The binder covers a varied surface on a ribonuclease from Planctomycetota: an acidic pocket, a rim of polar loops, and a hydrophobic patch of leucine and tyrosine. No binder here has been made or tested; structures and binding effects alike are predictions.

Our target: MPPDLIINVDGGSRGNPGPAATGIIIATPDGIEILTRGEFIGEATNNVAEYRALIDALNRAPDYLRKVAAPELEVRSDSELLVKQMKGEYRIKNAGLKPLAIEAQRLMKAFRKVTFVHIYREANERADKLCNRAMNTRGVVEELD

Our starting minibinder, 68 residues long: MTKEEFERAVEKLVRKLMKKYGVLEEFHPFVRRSLANFIYKNGGTDDLEIIRSYLIDLLENFEQIPSR

Modelled complex:
């Protein structure tokens, strides 16, 4: 069974820590992008930004699932650390990431199933563009050209 | 710094930090893949101190559990 939404998340920073942003794309399983959003988040490490992107996507996904009784999500990330930690394959050691992972797990309870898929950065290029534009403008970006 | 000089400096840094943190051999590819993704995302970086900071952050963020 295909998921109800396919979600690409990306976080990035210029420096580690440094100016950071999130990029998210929420799409239907047949590839229609229904939300594209980049957001500047101030100073953060790359890994914090990656988790912040996940949290933002999980917060917004319910808005697109109102008519779905038991929604299933597929979340795609180019952060192997995030994917393995969210799948329970790696433990989260750092106090800075632990609260973010706990919040993501709390948000996941709104869905019947959330599947995490590690993808390479070449497959995450559109989310990366949102992230970069948000860093450049130090604001919110809601469209890609 | 030439591309070759940079790559050698990064390799030396990676080996130094993996040794310092006692990174088990089975996790070496994970560390290297994570670094490669960080370096080349969005135009890359040629700042070794940024790379060092990322590696330290990565190595302090996960607990190594051998797969057997």
């Amino acid at each position: 069974m295909p998921p109800d939404l396919i979600i690409n998340v990306d976080g990035g920073s210029r420096g580690n820590p440094g100016p950071a942003a999130t990029g998210i794309i929420i799409a239907t399983p047949d590839g229609i992008e229904i939300l594209t959003r980049g957001e500047f988040i101030g100073e953060a490490t790359n890994n914090v930004a990656e988790y912040r992107a996940l949290i933002d996507a999980l917060n917004r996904a319910p808005d697109y699932l109102r008519k779905v009784a038991a929604p299933e999500l597929e979340v795609r990330s180019d952060s192997e650390l995030l994917v393995k930690q969210m799948k329970g394959e790696y433990r989260i050691k750092n106090a800075g990431l632990k609260p973010l992972a706990i919040e993501a797990q709390r948000l996941m309870k709104a869905f019947r199933k959330v599947t995490f898929v590690h993808i390479y950065r070449e497959a995450n290029e559109r989310a990366d563009k949102l992230c970069n534009r948000a860093m450049n403008t130090r604001g919110v970006v809601e469209e890609l050209d | 710094m030439t591309k070759e000089e940079f790559e050698r400096a990064v390799e030396k840094l990676v080996r130094k930090l993996m040794k310092k943190y006692g990174v088990l051999e089975e996790f070496h590819p994970f560390v290297r893949r994570s670094l490669a993704n960080f370096i080349y995302k969005n135009g890359g970086t040629d700042d070794l101190e940024i790379i060092r900071s990322y590696l330290i952050d990565l190595l302090e963020n996960f607990e190594q559990i051998p797969s057997r």

We call binder residues by position, so a name such as L81 always belongs to the target. The binder's second helix carries the contacts from positions 27 to 42, and its third those from 50 to 62, with a loop following. Each design alters the incumbent, the best so far.

Is affinity likely to rise or fall with N to D at position 42, Y to H at 54 and L to I at 58? The originals touch N132, N16 and L81, respectively. It is predicted to fall sharply. The aspartate sits near D128, the histidine rests against N46, and the isoleucine leaves L81. Charge repulsion and lost hydrophobic packing may both contribute.

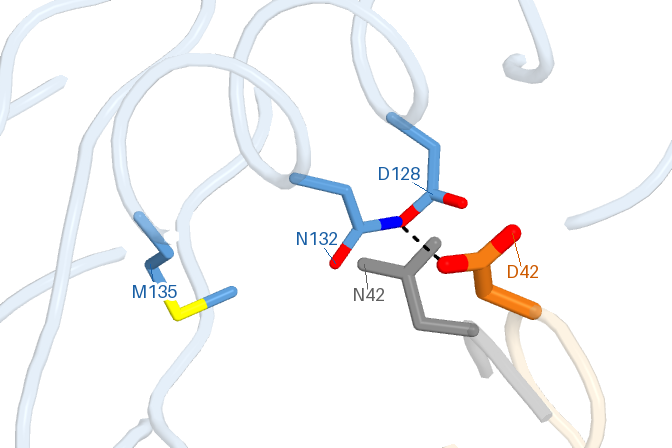
N to D at position 42, old side chain gray and new orange, with the target's D128, N132 and M135 in blue. In every panel, a dashed line is a polar contact in that particular model; the text counts only contacts that most of the models share.

Do Y to E at position 40, which lies against R121, and E to K at 60, which grazes K93 and N94, strengthen predicted binding? Yes, and this design becomes the incumbent. The glutamate forms a salt bridge with R121, despite nearby E122, and the lysine meets N94. The new charge pair plausibly helps, though neither change is tested alone.

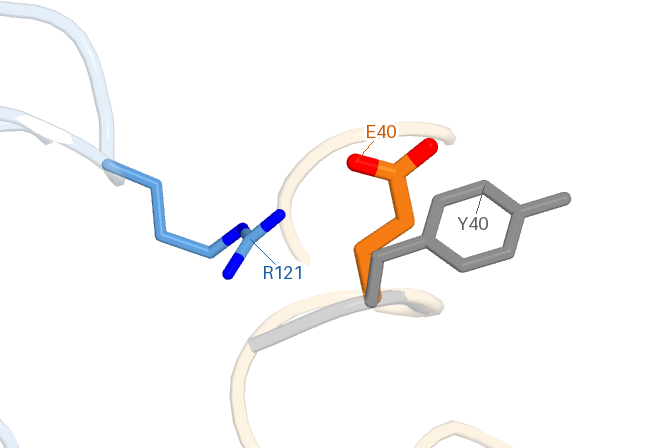
Y to E at position 40, beside the target's R121.

Would the grip loosen with E to Y at position 40, the partner of R121, and N to Q at 42, which now only brushes S13? Yes, the modelled grip loosens. Glutamine hydrogen-bonds to the backbone of S13 and G15, but tyrosine offers R121 no charge. The lost salt bridge may outweigh those new bonds.

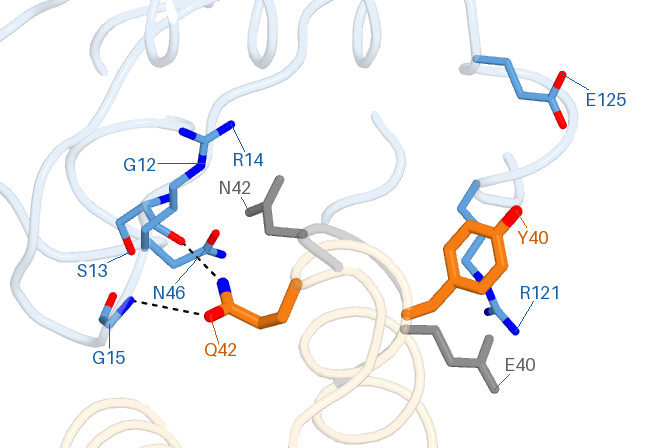
N to Q at position 42 and E to Y at 40, with the target's S13, G15 and R121.

What happens to affinity with D to E at position 57, K to I at 60 and I to V at 65? The aspartate touches T45 and bonds to N47 and N94, the lysine touches N94, and the loop isoleucine has no steady partner. A large loss is predicted. Glutamate bonds to N16, T45 and N47, while the other two make only glancing contacts. The longer acid gives up N94, perhaps a useful anchor.

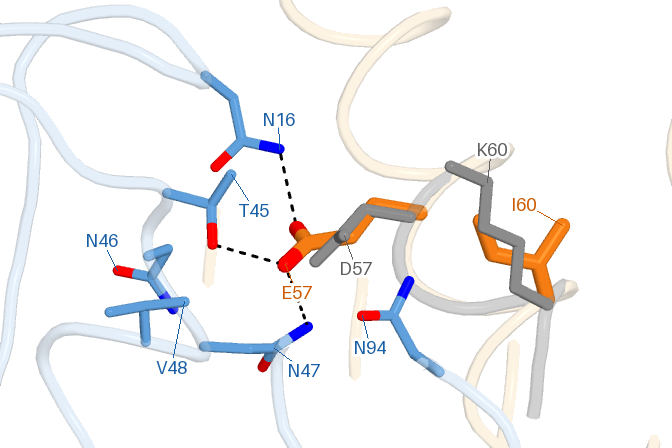
D to E at position 57 and K to I at 60, with the target's N16, T45, N47 and N94.

Is binding stronger with F to L at position 27, which leans on Y90, and F to Y at 62, which covers L81 and Y90? No, it is predicted to be much weaker. Leucine scarcely reaches Y90, and tyrosine keeps Y90 but loses L81. Poorer coverage of the hydrophobic patch is the likely cost.

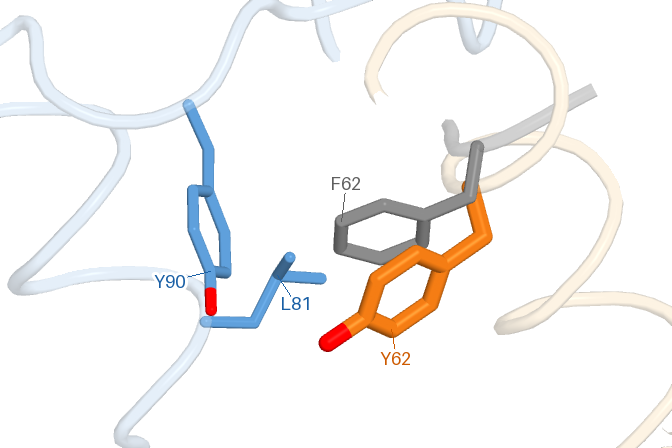
F to Y at position 62, with the target's L81 and Y90.

Would the binder lose grip with F to R at position 30, nestled against E80, L81 and Y90, and Q to R at 64, which skims K93? Yes, its predicted grip loosens greatly. No reliable bound arrangement emerges, so we cannot read new contacts. A charge replacing a ring on the hydrophobic patch is a reasonable suspect.

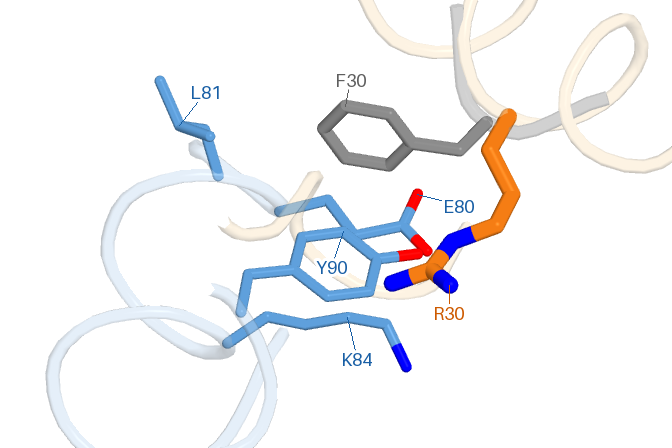
F to R at position 30, laid onto the incumbent's pose, with the target's E80, L81, K84 and Y90.

Do we gain or lose affinity with E to R at position 40, S to K at 53 and D to S at 57? The glutamate pairs with R121, the serine bonds to the N16 backbone, and the aspartate links N47 and N94. We are predicted to lose heavily. The binder cannot be placed with confidence; arginine may repel R121, and the other changes may sacrifice hydrogen bonds.

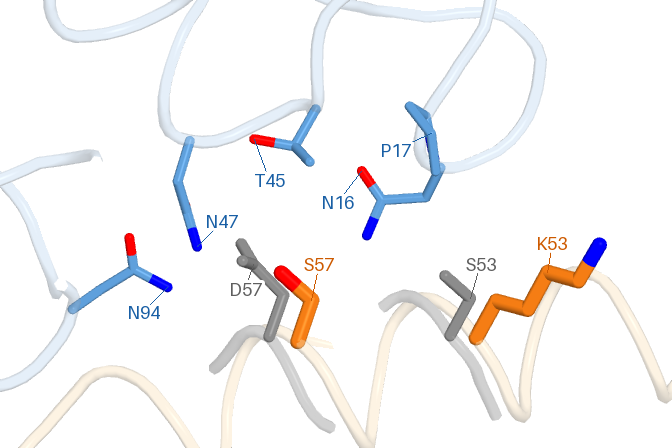
D to S at position 57 and S to K at 53, with the target's N16, N47 and N94.

Does binding strengthen with S to A at position 53, D to E at 57 and F to L at 62? The serine holds N16, the aspartate N47 and N94, and the ring L81 and Y90. No, computed binding is far weaker. Alanine cannot make the serine's hydrogen bond, glutamate again trades N94 for bonds to N16 and T45, and leucine reaches only Y90. Any of these losses could matter.

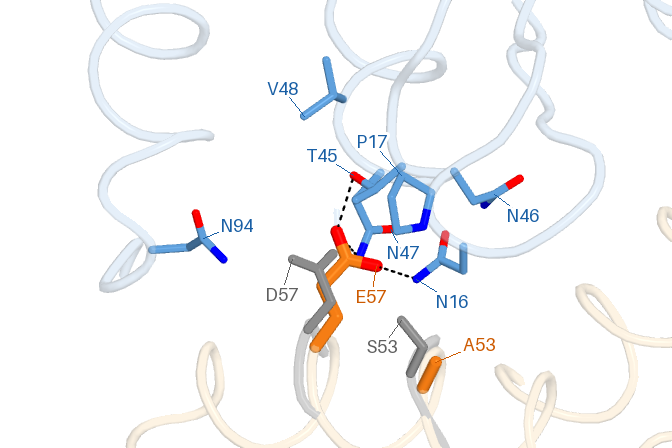
D to E at position 57 and S to A at 53, with the target's N16, T45, N47 and N94.

Would the hold slip with F to L at position 30, F to M at 38 and Y to L at 54? The first ring covers E80, L81 and Y90, the second N46, and the third now N16 and N46. Yes, it is expected to slip badly, and the binder's placement becomes uncertain. The replacements are all hydrophobic, which suggests that ring shape or size matters somewhere among these sites.

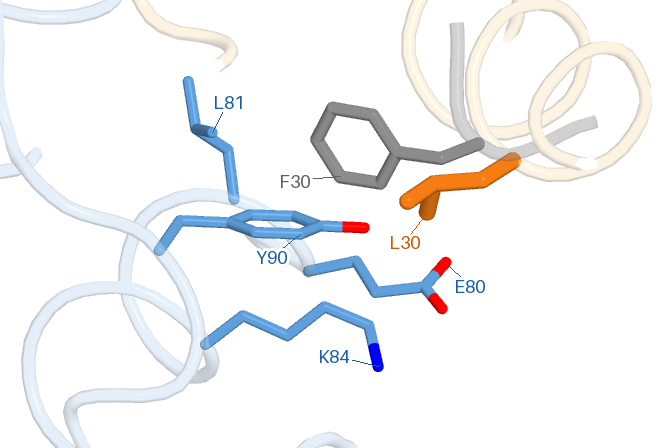
F to L at position 30, with the target's E80, L81 and Y90.

Which way does affinity move with E to Y at position 40, paired with R121, and S to R at 53, bonded to the N16 backbone? The prediction is a steep drop. Both newcomers still touch those partners, but the salt bridge and hydrogen bond are gone, as are the bonds from position 57 to N94. Mere contact seems a poor substitute for these polar links.

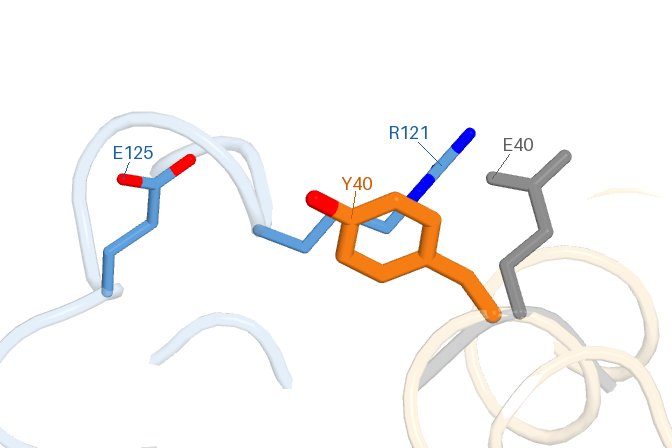
E to Y at position 40, with the target's R121 and E125.

Is stronger binding predicted for F to W at position 30, N to K at 37 and Y to L at 54? The phenylalanine sits on the hydrophobic patch, the asparagine bonds to the D78 backbone, and the tyrosine meets N16 and N46. No, predicted binding is much weaker, with no trustworthy structure to explain it. Tryptophan may be too bulky, or lysine may forfeit the backbone bond.

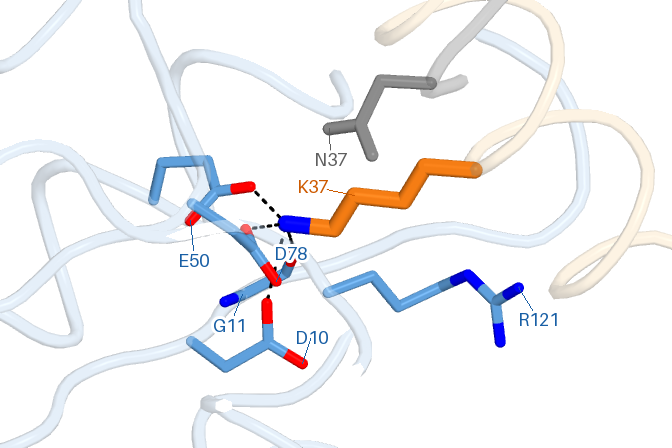
N to K at position 37, with the target's D10, E50 and D78.

Would the grip weaken with R to E at position 33 and E to K at 40, which form salt bridges with E80 and R121, respectively? Yes, the computed grip weakens severely. The complex is too uncertain to inspect, but both reversals would probably set like charges face to face.

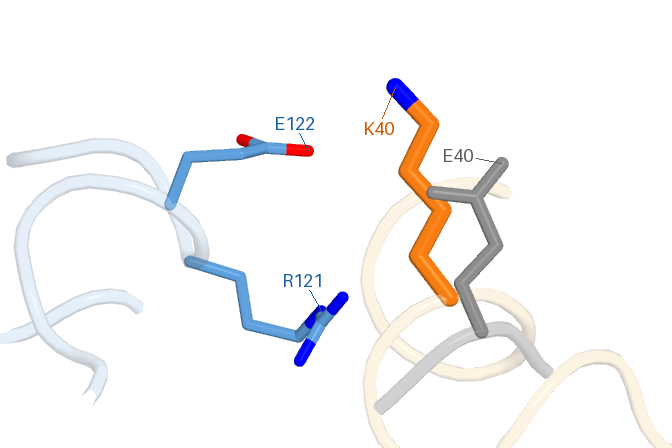
E to K at position 40, with the target's R121 and E122.

Should affinity rise or fall with A to E at position 36, N to Q at 42 and Y to F at 54? The alanine has no steady contact, the asparagine brushes S13, and the tyrosine rests on N16 and N46. It is predicted to rise, making this design the incumbent. Glutamine bonds to the S13 and G15 backbone, phenylalanine keeps both ring contacts, and position 36 stays free. Glutamine's extra reach may help, now that it comes with glutamate at 40, but we cannot divide the credit among the three changes.

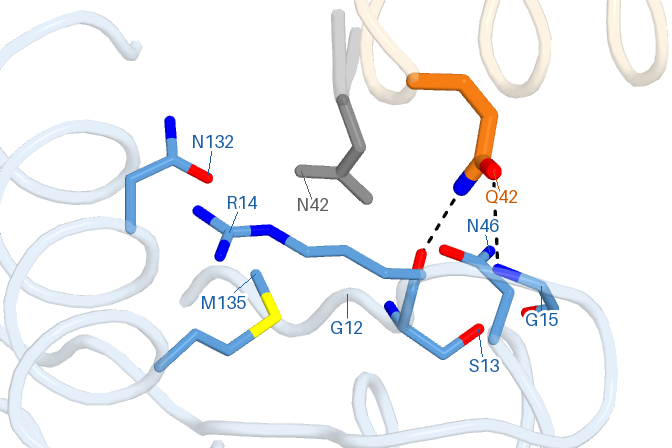
N to Q at position 42, with the target's S13, R14 and G15.

Does the binder hold more strongly with R to L at position 33, the partner of E80, and N to K at 61, which bonds to Q85 and the backbone of K93 and N94? No, its predicted hold is far weaker, and no dependable pose is found. Leucine cannot form a salt bridge, and lysine probably fits poorly where a compact amide sat.

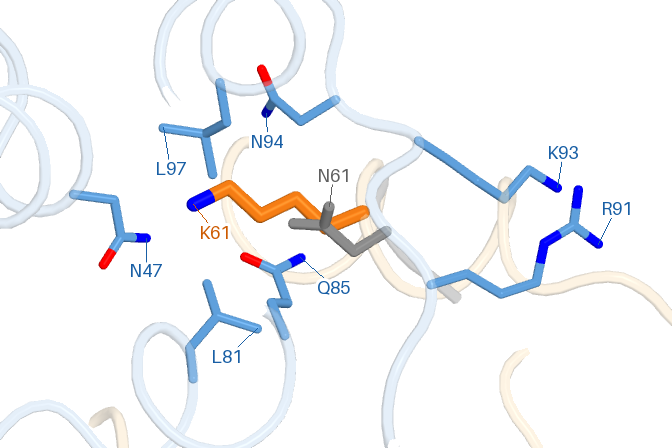
N to K at position 61, laid onto the incumbent's pose, with the target's Q85, K93 and N94.

Would F to Y at position 38 and E to D at 40 cost any grip? In this incumbent the ring touches N16 and N46, while the glutamate lies near E122 without a clear bridge to R121. Yes, the modelled cost is large. Aspartate does bridge to R121, but tyrosine loses N16, and positions 42, 50 and 53 lose contacts with G15 or N16. The added hydroxyl may disturb the fit along that loop.

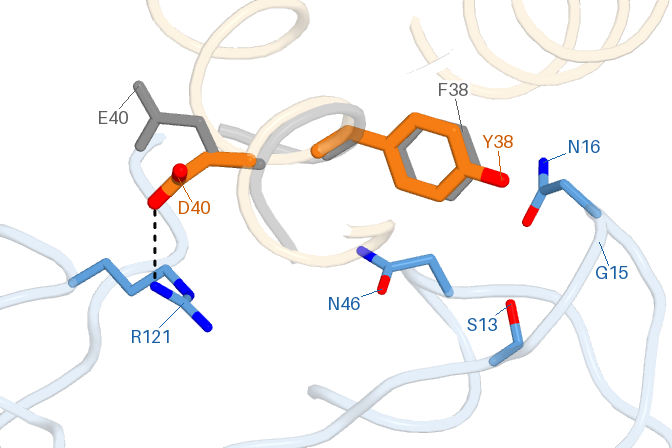
F to Y at position 38 and E to D at 40, with the target's G15, N16, N46 and R121.

Is affinity gained or lost with E to L at position 40, Q to L at 42 and F to Y at 62? The glutamate neighbours E122, the glutamine bonds to S13 and G15, and the ring spans L81 and Y90. A large loss is expected. The leucines graze R121 and rest on R14, respectively, while tyrosine again misses L81. Lost backbone bonds and thinner packing are plausible causes.

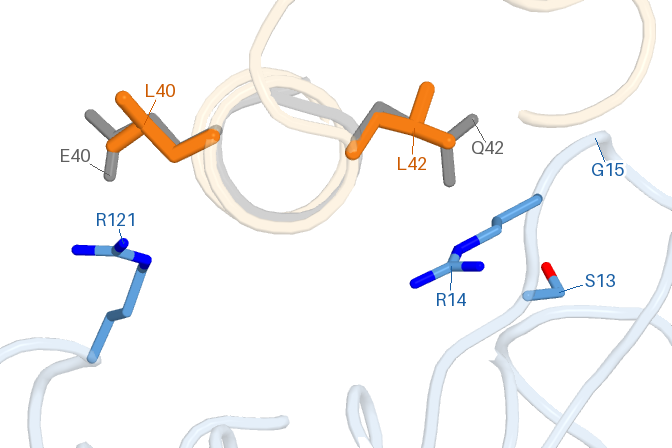
Q to L at position 42 and E to L at 40, with the target's S13, R14, G15 and R121.

The best design overall carries A to E at position 36, Y to E at 40, N to Q at 42, Y to F at 54 and E to K at 60. It is predicted to bind far better than the start, with a confidently modelled interface.

Its sequence: MTKEEFERAVEKLVRKLMKKYGVLEEFHPFVRRSLENFIEKQGGTDDLEIIRSFLIDLLKNFEQIPSR

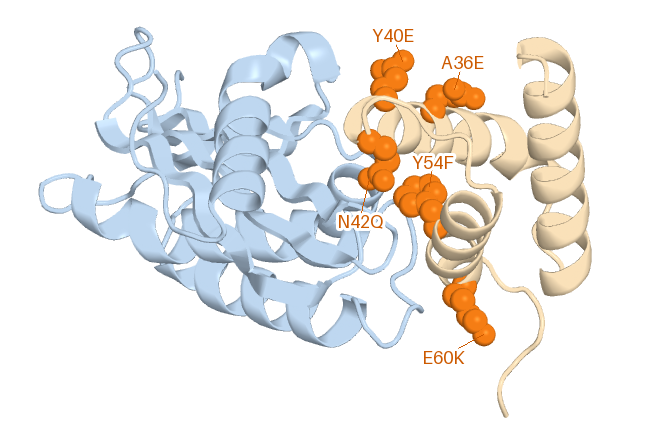
The final complex, target pale blue and binder pale orange, with side chains that differ from the start as orange spheres.

What, then, does this target want? The predictions favor phenylalanines at positions 27, 30 and 62 over the L81 and Y90 patch, and at 38 and 54 against N16 and N46. Along the rim they favor hydrogen-bonding side chains of suitable length: glutamine at 42, serine at 53, aspartate at 57 and asparagine at 61. They favor arginine at 33 opposite E80, and glutamate at 40, although its bridge to R121 is not always present. Lysine at 41 pairs with D10, E50 and D78 in the acidic pocket, but is never varied.

Designs that reverse charges at 33 or 40, replace the rings with other shapes, add hydroxyls at 38 or 62, or lengthen 53 or 57 are predicted to fare poorly. Because the changes always come in groups, each of these preferences remains an inference.